# Shaping a minibinder for the RCK domain of PBPRA2144

A protein surface that mixes greasy side chains with polar and charged ones poses an awkward problem. A binder gains by covering the hydrophobic patches, but any polar group it buries along the way loses its water and needs a new partner. The site considered here is such a surface, a set of strands and neighbouring loops on the RCK C-terminal domain of the putative transport protein PBPRA2144, from Photobacterium profundum.

The target sequence is: KEAEEFEVQNGHKKQNLHTLNVAIRNPNLNGLQLKDVPALAEGDIVCSRLKRGEKLHVPRPDTRIETNDLLHLVGAKHALEKARLVIGE

The starting design is a helical minibinder of 92 residues: SKELDKEKKLKKRFGKKNLMFFASQVSFYIEEEGYDFDSAIKYAAEDVVEYSKGKKLKPVSEEDKKFLIKLLLGFDLSGKESVKLLREIANQ

The two are predicted to dock like this:
Amino acid sequence: KEAEEFEVQNGHKKQNLHTLNVAIRNPNLNGLQLKDVPALAEGDIVCSRLKRGEKLHVPRPDTRIETNDLLHLVGAKHALEKARLVIGE
Amino acid sequence: SKELDKEKKLKKRFGKKNLMFFASQVSFYIEEEGYDFDSAIKYAAEDVVEYSKGKKLKPVSEEDKKFLIKLLLGFDLSGKESVKLLREIANQ
Repeated sequence: KEAEEFEVQNGHKKQNLHTLNVAIRNPNLNGLQLKDVPALAEGDIVCSRLKRGEKLHVPRPDTRIETNDLLHLVGAKHALEKARLVIGE
Repeated sequence: SKELDKEKKLKKRFGKKNLMFFASQVSFYIEEEGYDFDSAIKYAAEDVVEYSKGKKLKPVSEEDKKFLIKLLLGFDLSGKESVKLLREIANQ
């Protein structure tokens, strides 16, 4: 149901969301907007924070990323694992 | 019931990604910034509105925050401390 989509079995069904911090190590991603990063767009992943140098930012879908940015990602475990392989290591 | 109708409207208003983003912001404010629950919810609600500017979401009311907490508990966040805290607060 909204709630029902999450809680169909046994009165409810919880969504398994995981978090992962990933550094941008793939230089081909430098300068892209978050919404345009394929592994993030297709995987139902959101970026909750972006750390650049010593500063922590709340990103938007149109935020441009740079090499060495640290992204705090939220999504399903398998999607995060795939995104880590594409973005960095 | 009326409460279920409000919950449905909130889910349609935000969508899945915005709710995931909201949950992640609440968790971040509590775990990383040390905010209390009410402040974390307030700031996360503001962040989700900014995050979704293309959808032109309205500001989140105090009444909406109550139902957002209920929706948040439907997510199983990997941050055990923030999940435990959210569950304790929601049960008060």

Every structure and every verdict on binding here comes from computation, not measurement.

In the starting model, the binder's helix 2 lies against the target's strands, helix 3 meets the target loop from V58 to P61, and helix 5 comes near target K14. Each variant makes three replacements in the best design so far, the incumbent, and is judged against it.

## 1. What do E7F, K8R and Y51F do?

Their predicted effect is negative, so the starting design stays. Binder E7 and K8, in helix 1, have no lasting contact with the target, while Y51 in helix 3 rests against target P61. Phenylalanine keeps that ring and drops its hydroxyl. The variant cannot be placed reliably on the target, however, so the contacts do not reveal which replacement hurts.

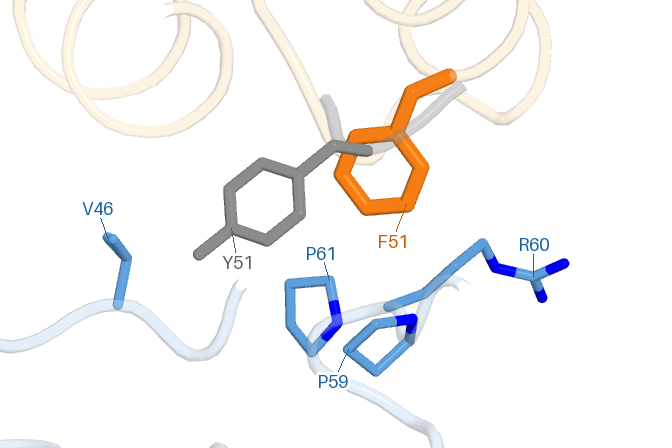
Y51F on the earlier design's pose near target P59, R60 and P61, with the old side chain gray, the new one orange and target residues blue. Here and below, any dashes link polar atoms that lie close in one sampled model; the text goes by what most predictions agree on, which may be fewer bonds.

## 2. How does the design respond to E3R, L85N and R87Y?

The predicted effect is positive, and all three replacements pass into the new incumbent. Binder R87, in helix 5, sits close to target K14, pairing two positive charges. Tyrosine removes that charge and lays its ring against target L17 and V74.

The pose also shifts, bringing binder K16 against target D44, F21 against target V46 and E88 against target V8. Trading repulsion for hydrophobic contact is a plausible reason for the gain. Binder positions 3 (helix 1) and 85 (helix 5) have no stable target contact before or after, but may contribute indirectly.

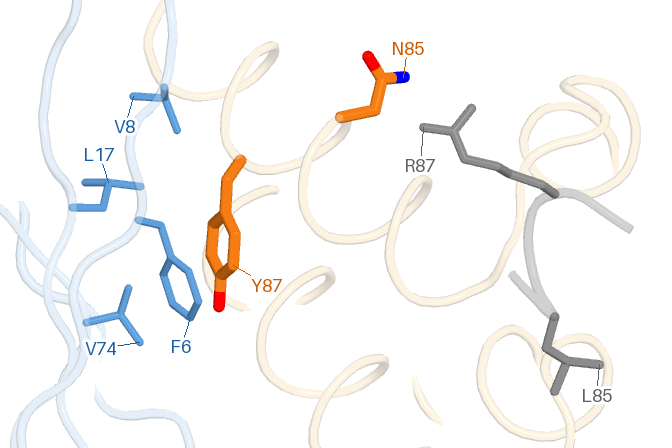
R87Y and L85N, with the old binder laid onto the new pose, beside target F6, V8, L17 and V74.

## 3. What comes of K17A, S24N and Y87V?

The result is a large negative predicted effect. In helix 2, binder K17 hydrogen-bonds to the backbone of target G43 and lies along D44 and V46, while binder S24 just grazes target S48 and V74. Alanine lacks the lysine's reach, asparagine adds bulk, and valine removes the ring that covers target L17 and V74. Any of these could matter, and no dependable pose emerges to separate them.

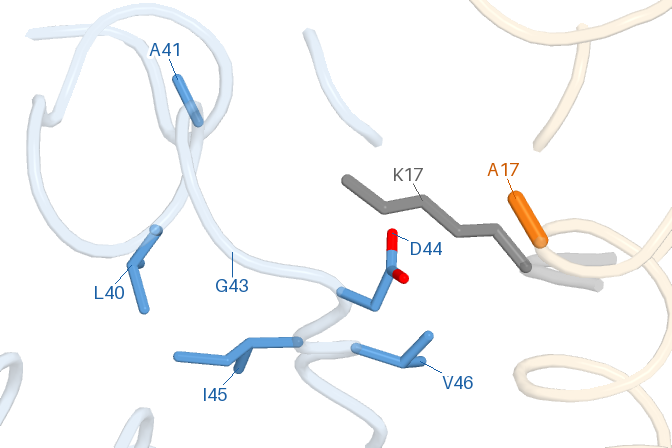
K17A on the earlier design's pose, near target G43, D44 and V46.

## 4. How do F21L, E50L and Y51W fare?

Their predicted effect is strongly negative. In the incumbent, F21 of helix 2 nestles against target V46, S48 and V58, and E50 of helix 3 forms a salt bridge with target R60. Leucine offers less surface than the first and lacks the charge of the second, while tryptophan enlarges the ring that meets target P61. These are likely costs, though the variant's placement is uncertain.

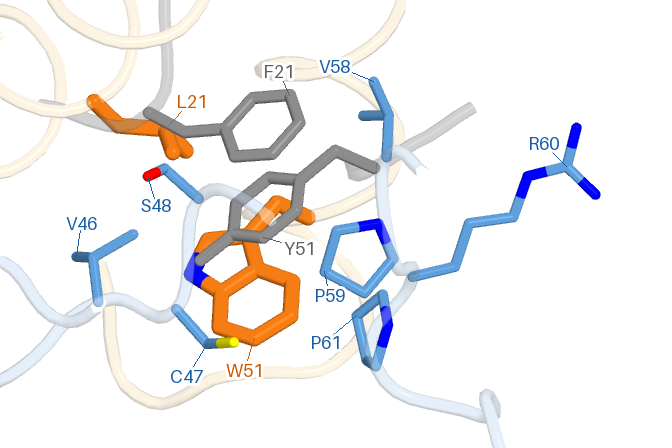
Y51W and F21L with target V46, S48, V58 and P61.

## 5. What happens with K17E, F21Q and Q25H?

Predicted binding takes a sharply negative turn. All three sit in helix 2. Glutamate puts a negative charge where the lysine lies beside acidic target D44, and glutamine replaces a hydrophobic ring with a polar group next to target V46. Binder Q25 only brushes target S48 and R49 beforehand. With no trustworthy pose, repulsion and lost packing remain inferences.

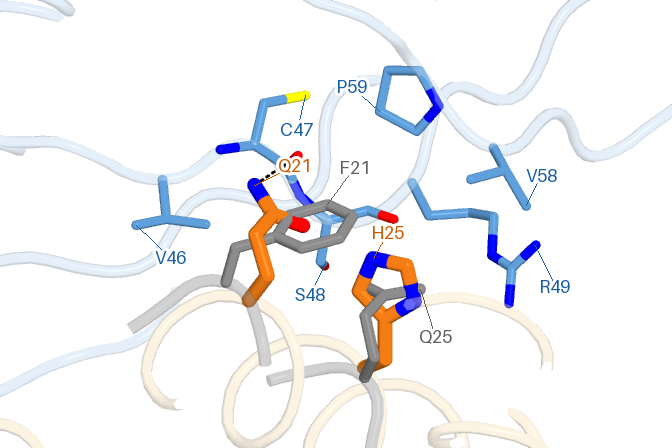
F21Q and Q25H beside target V46, C47, S48 and R49.

## 6. Where do F21I, F28H and E50R lead?

They lead to a large negative predicted effect. Binder F28, further along helix 2, leans on target R49 and L56, and histidine is a smaller, more polar substitute. Isoleucine takes away the flat ring at binder position 21, and arginine turns the partner of target R60 into a like charge. The model finds no convincing arrangement, perhaps because several contacts are disturbed together.

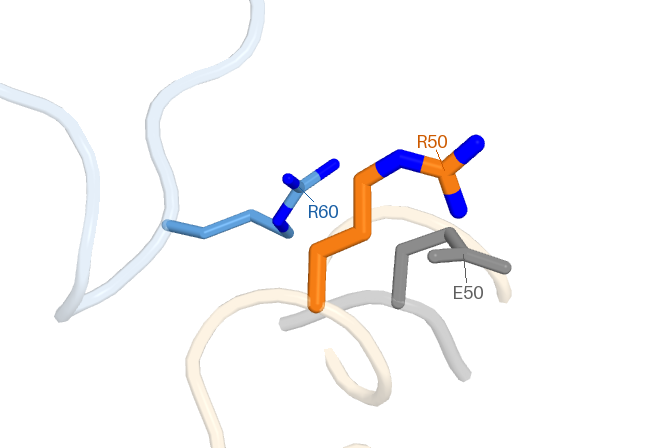
E50R on the earlier design's pose, with target R60.

## 7. What is the effect of K17F, F21I and N91A?

It is predicted to be heavily negative. Phenylalanine cannot donate the hydrogen bond that binder K17 gives to target G43, and position 21 again loses its ring. Binder N91, in helix 5, has a backbone hydrogen bond to target N10, which alanine could in principle keep. That points toward the helix 2 replacements, but there is no reliable pose to check.

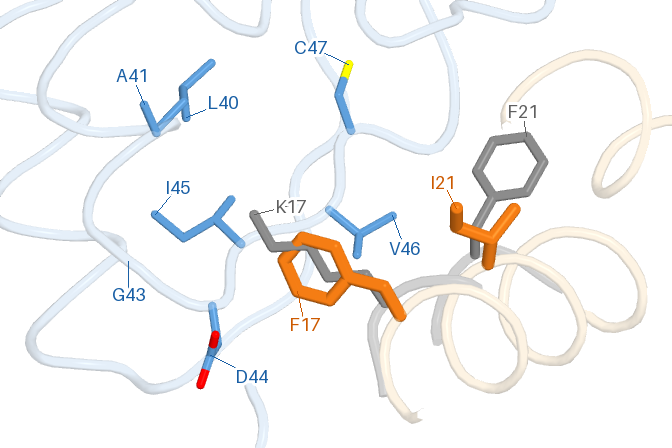
K17F and F21I on the earlier design's pose, near target G43, D44, V46 and C47.

## 8. How do S24M, F28Q and K55Y compare with the incumbent?

The predicted effect is negative, and the incumbent from variant 2 stays. Binder K55, in a loop, is near target K35, so tyrosine removes a like-charge pairing. Any benefit may be outweighed by fitting a long methionine beside target S48 and V74, or by losing the ring against target R49 and L56. How this variant would sit is unresolved.

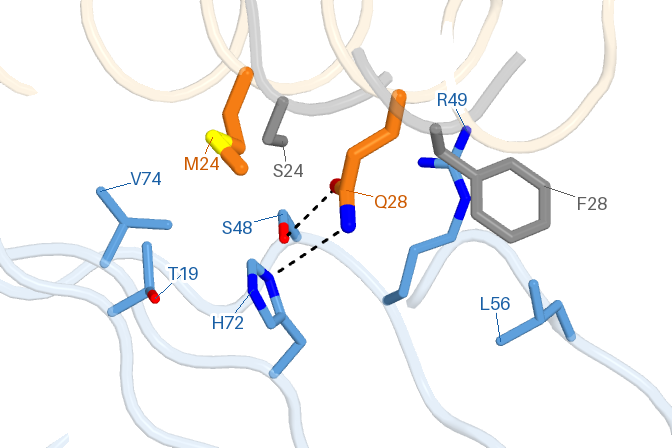
F28Q and S24M with target S48, R49, L56, H72 and V74.

## 9. What follows from Y51Q, L57Q and E88K?

A large positive predicted effect follows, and this variant becomes the incumbent. Binder Y51 and the loop residue L57 both lie against target P61 beforehand. Afterwards Q51 only skims target V58 through P61, and Q57 has no lasting contact. In helix 5, K88 touches target V8 as the glutamate did.

The new contacts appear in helix 2. Binder F21 now also reaches target C47, and S24 gains a hydrogen bond to target S48 and a backbone hydrogen bond to target R49. Meanwhile binder K16 loses its packing and salt bridge with target D44, and N91 its bond to target N10. Less hydrophobic bulk near target P61 may let helix 2 settle onto the strands, though no single replacement can be credited.

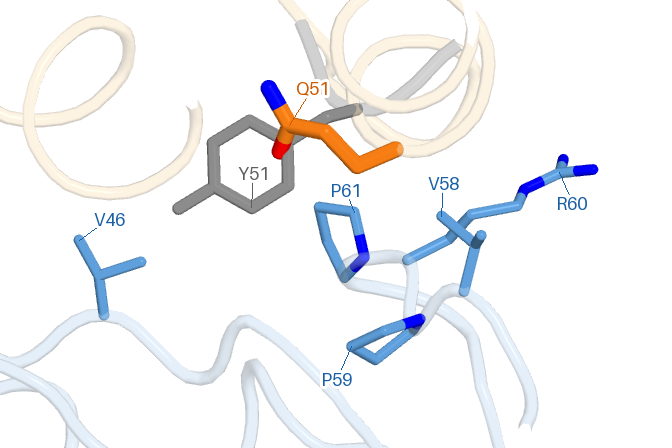
Y51Q beside target V58, P59, R60 and P61.

## 10. What do K55R, P59K and N91Q change?

Their predicted effect is strongly negative. In the binder's loop, R55 keeps the lysine's contact with target P61, and position 59 remains without a steady partner. The incumbent's N91 touches target L17 and hydrogen-bonds to the backbone of target Q15, whereas the longer glutamine keeps only the L17 contact.

Binder S24 and Q25 also lose their hydrogen bonds to target R49. Binder K16 regains its salt bridge with target D44, which apparently does not compensate.

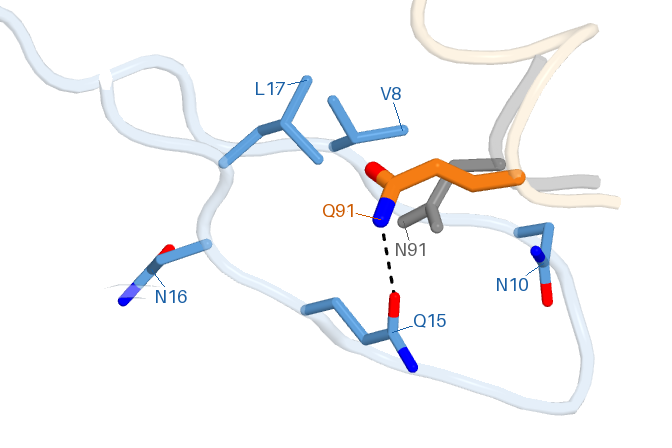
N91Q near target N10, Q15, N16 and L17.

## 11. How do I41L, Q51T and K88W play out?

The prediction shows a large negative effect. Binder I41, in helix 3, has no stable target contact, Q51 lightly touches the target loop, and K88 rests on target V8. Threonine branches close to the backbone and tends to suit helices poorly, while tryptophan is much bulkier than lysine. Lacking a credible pose, the cause stays open.

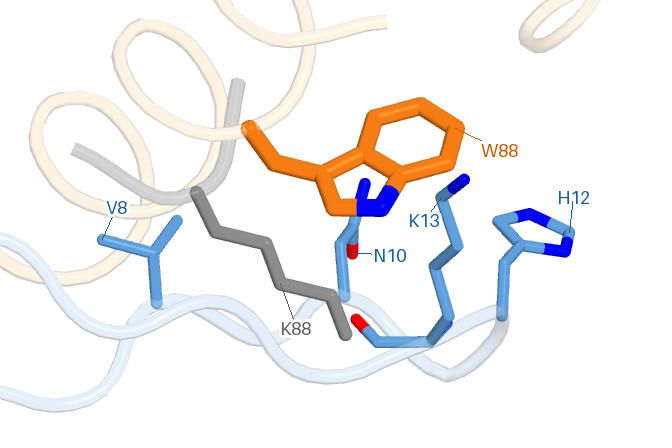
K88W with target V8, N10, H12 and K13.

## 12. What about K16A, M20L and E50D?

The predicted effect is markedly negative, although the replaced residues keep most of their contacts. In helix 2, position 16 has no steady partner either way, and L20 meets target L17, V46 and V74 just as methionine does. Binder D50 retains the salt bridge with target R60 but no longer touches target V58.

Elsewhere, binder F21 loses target C47 and S48, and S24 loses its bond to target S48. Binder Q25 gains a bond to that serine's backbone and Q51 settles against target P61, seemingly a poor exchange. Even conservative replacements can alter how their neighbours sit.

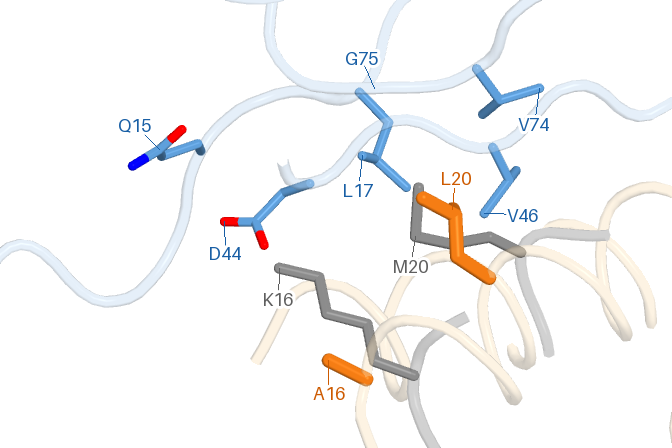
M20L and K16A near target L17, D44, V46 and V74.

## 13. What results from M20Y, S24Q and K53Q?

Together they have a large negative predicted effect. The incumbent's flexible M20 fits among target L17, V46 and V74, and its small S24 hydrogen-bonds to target S48, H72 and R49. Tyrosine and glutamine may simply need too much room, which would fit the absence of a well-defined pose. Binder K53, in helix 3, has only a glancing contact with target R60 to lose.

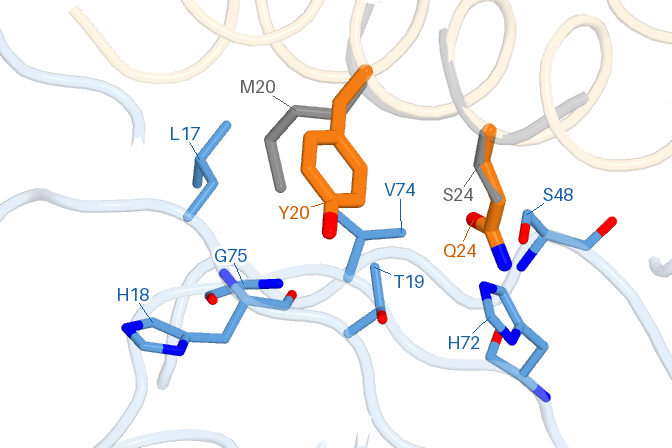
M20Y and S24Q on the earlier design's pose, beside target L17, S48, H72 and V74.

## 14. How does the binder take Q25N, K88W and N91Q?

The effect on predicted binding is strongly negative. Binder Q25 lies against target S48 and R49 and hydrogen-bonds to the arginine, while N91 bonds to the backbone of target Q15. Shortening one amide side chain and lengthening the other could misalign both bonds. Tryptophan beside target V8 is another suspect, and the modelled placement is too uncertain to decide.

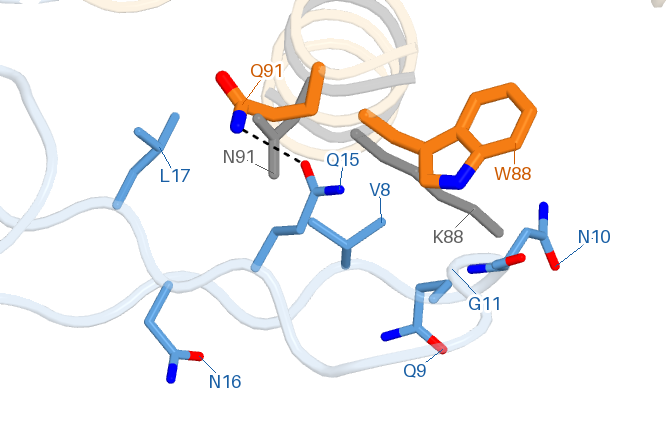
N91Q and K88W with target V8, N10, Q15 and L17.

## 15. What do S24Q, E50R and Q92M bring?

They bring a steeply negative predicted effect. Glutamine probably crowds the space where binder S24 bonds to target S48 and H72, and arginine reverses the charge facing target R60. The binder's terminal Q92 has no lasting contact, making it a less likely cause. No clear binding pose is found.

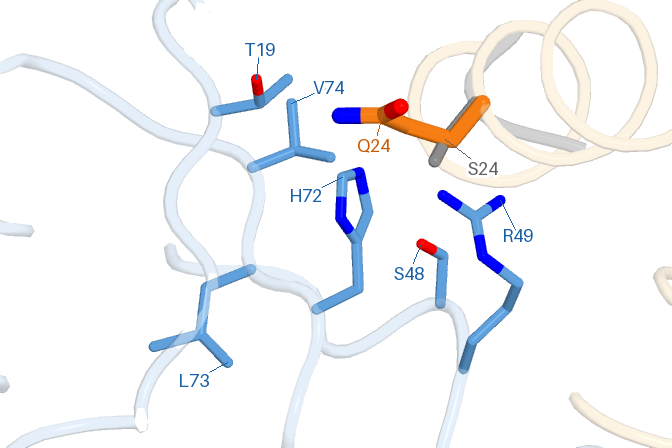
S24Q on the earlier design's pose, among target S48, R49, H72 and V74.

## 16. What difference do E31I, K55L and N91L make?

The predicted difference is large and negative. Binder position 31, in helix 2, still has no steady contact, and L55 still touches target P61. Binder L91 keeps target L17 and adds contact with target V8 and a backbone bond to target N10, but loses the bond to target Q15.

In helix 2, K16 picks up target D44 and Q25 bonds to the backbone of target S48. However, binder K17 no longer lies against target D44 and V46, and M20 loses target V74. Those losses may outweigh the additions.

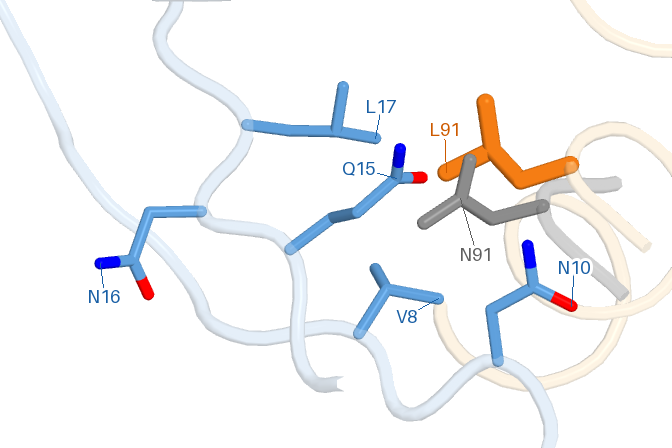
N91L beside target V8, N10, Q15 and L17.

## 17. How do F21V, D47I and K88R turn out?

Their predicted effect is very negative. Binder F21 spans target V46, C47 and S48, whereas valine touches target S48 and V74 in a shifted pose. In helix 3, I47 meets target V58 as the aspartate does, and R88 gives up target V8 for a faint contact with target F6.

Binder K16, M20 and S24 find new packing against target L17, H18 and H72, respectively. Yet K17 loses target D44, M20 loses target V46, and S24 loses its bond to target S48. The F21 ring may help to hold helix 2 in register.

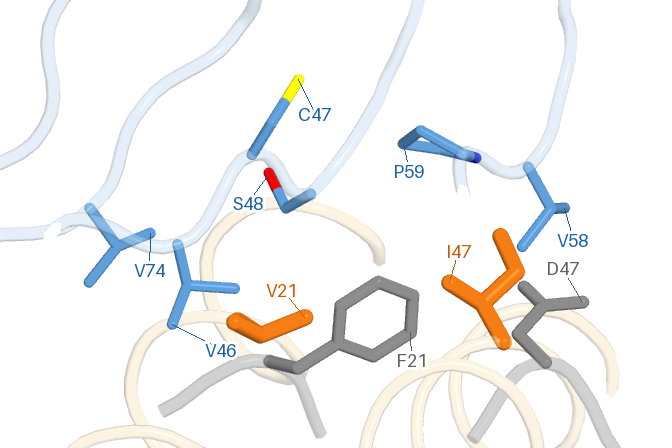
F21V and D47I with target V46, C47, S48, V58 and V74.

## 18. What happens on making M20Q, F21S and N91I?

The predicted effect is strongly negative. Binder M20 and F21 together cover target L17, V46, C47 and V74, a hydrophobic patch that glutamine and serine should suit poorly. Isoleucine also lacks the amide with which binder N91 bonds to target Q15. The variant has no dependable pose, so this reading rests on the incumbent's contacts.

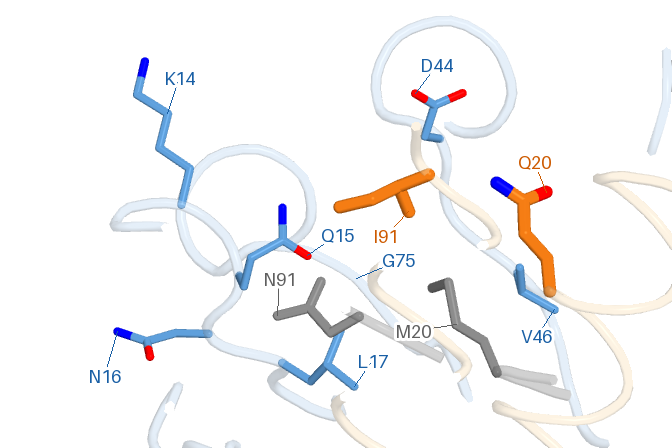
M20Q and N91I near target Q15, N16, L17 and V46.

## The resulting design

The best design overall is variant 9, whose predicted binding is far better than that of the start. It carries E3R, L85N and R87Y from variant 2, together with Y51Q, L57Q and E88K, and its interface is modelled with confidence.

Its sequence is: SKRLDKEKKLKKRFGKKNLMFFASQVSFYIEEEGYDFDSAIKYAAEDVVEQSKGKKQKPVSEEDKKFLIKLLLGFDLSGKESVKNLYKIANQ

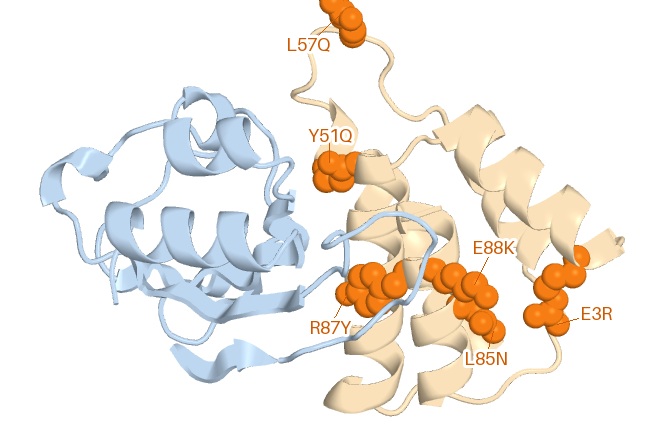
The whole final complex, with the target pale blue, the binder pale orange and the side chains that differ from the start as orange spheres.

## What this target wants from a binder

Because replacements always come in groups, the preferences at single positions are inferences. The predictions favor an interface built on helix 2, with a flexible hydrophobic M20 over target L17, V46 and V74, an aromatic F21 over target V46, C47 and S48, and another ring, F28, against target R49 and L56. Between these, a small polar S24 and a longer Q25 supply hydrogen bonds around target S48, R49 and H72. Every variant that replaces F21 or enlarges S24 fares worse.

Around that core, the predictions favor a long, positive K17 beside target D44, an acidic E50 that reaches both target V58 and R60, and the short amide of N91 at the backbone of target Q15. Binder Y87 and K88 finish against target F6 and V8, while D47 and K55 touch target V58 and P61. Light contact from binder position 51 appears sufficient, and the salt bridge from binder K16 to target D44 looks dispensable.

The predictions disfavor smaller or more polar substitutes for the helix 2 rings, extra bulk at binder position 24, and like charges facing target D44 or R60. Above all, they favor keeping helix 2 closely seated on the strands, even at the price of contacts around the rim.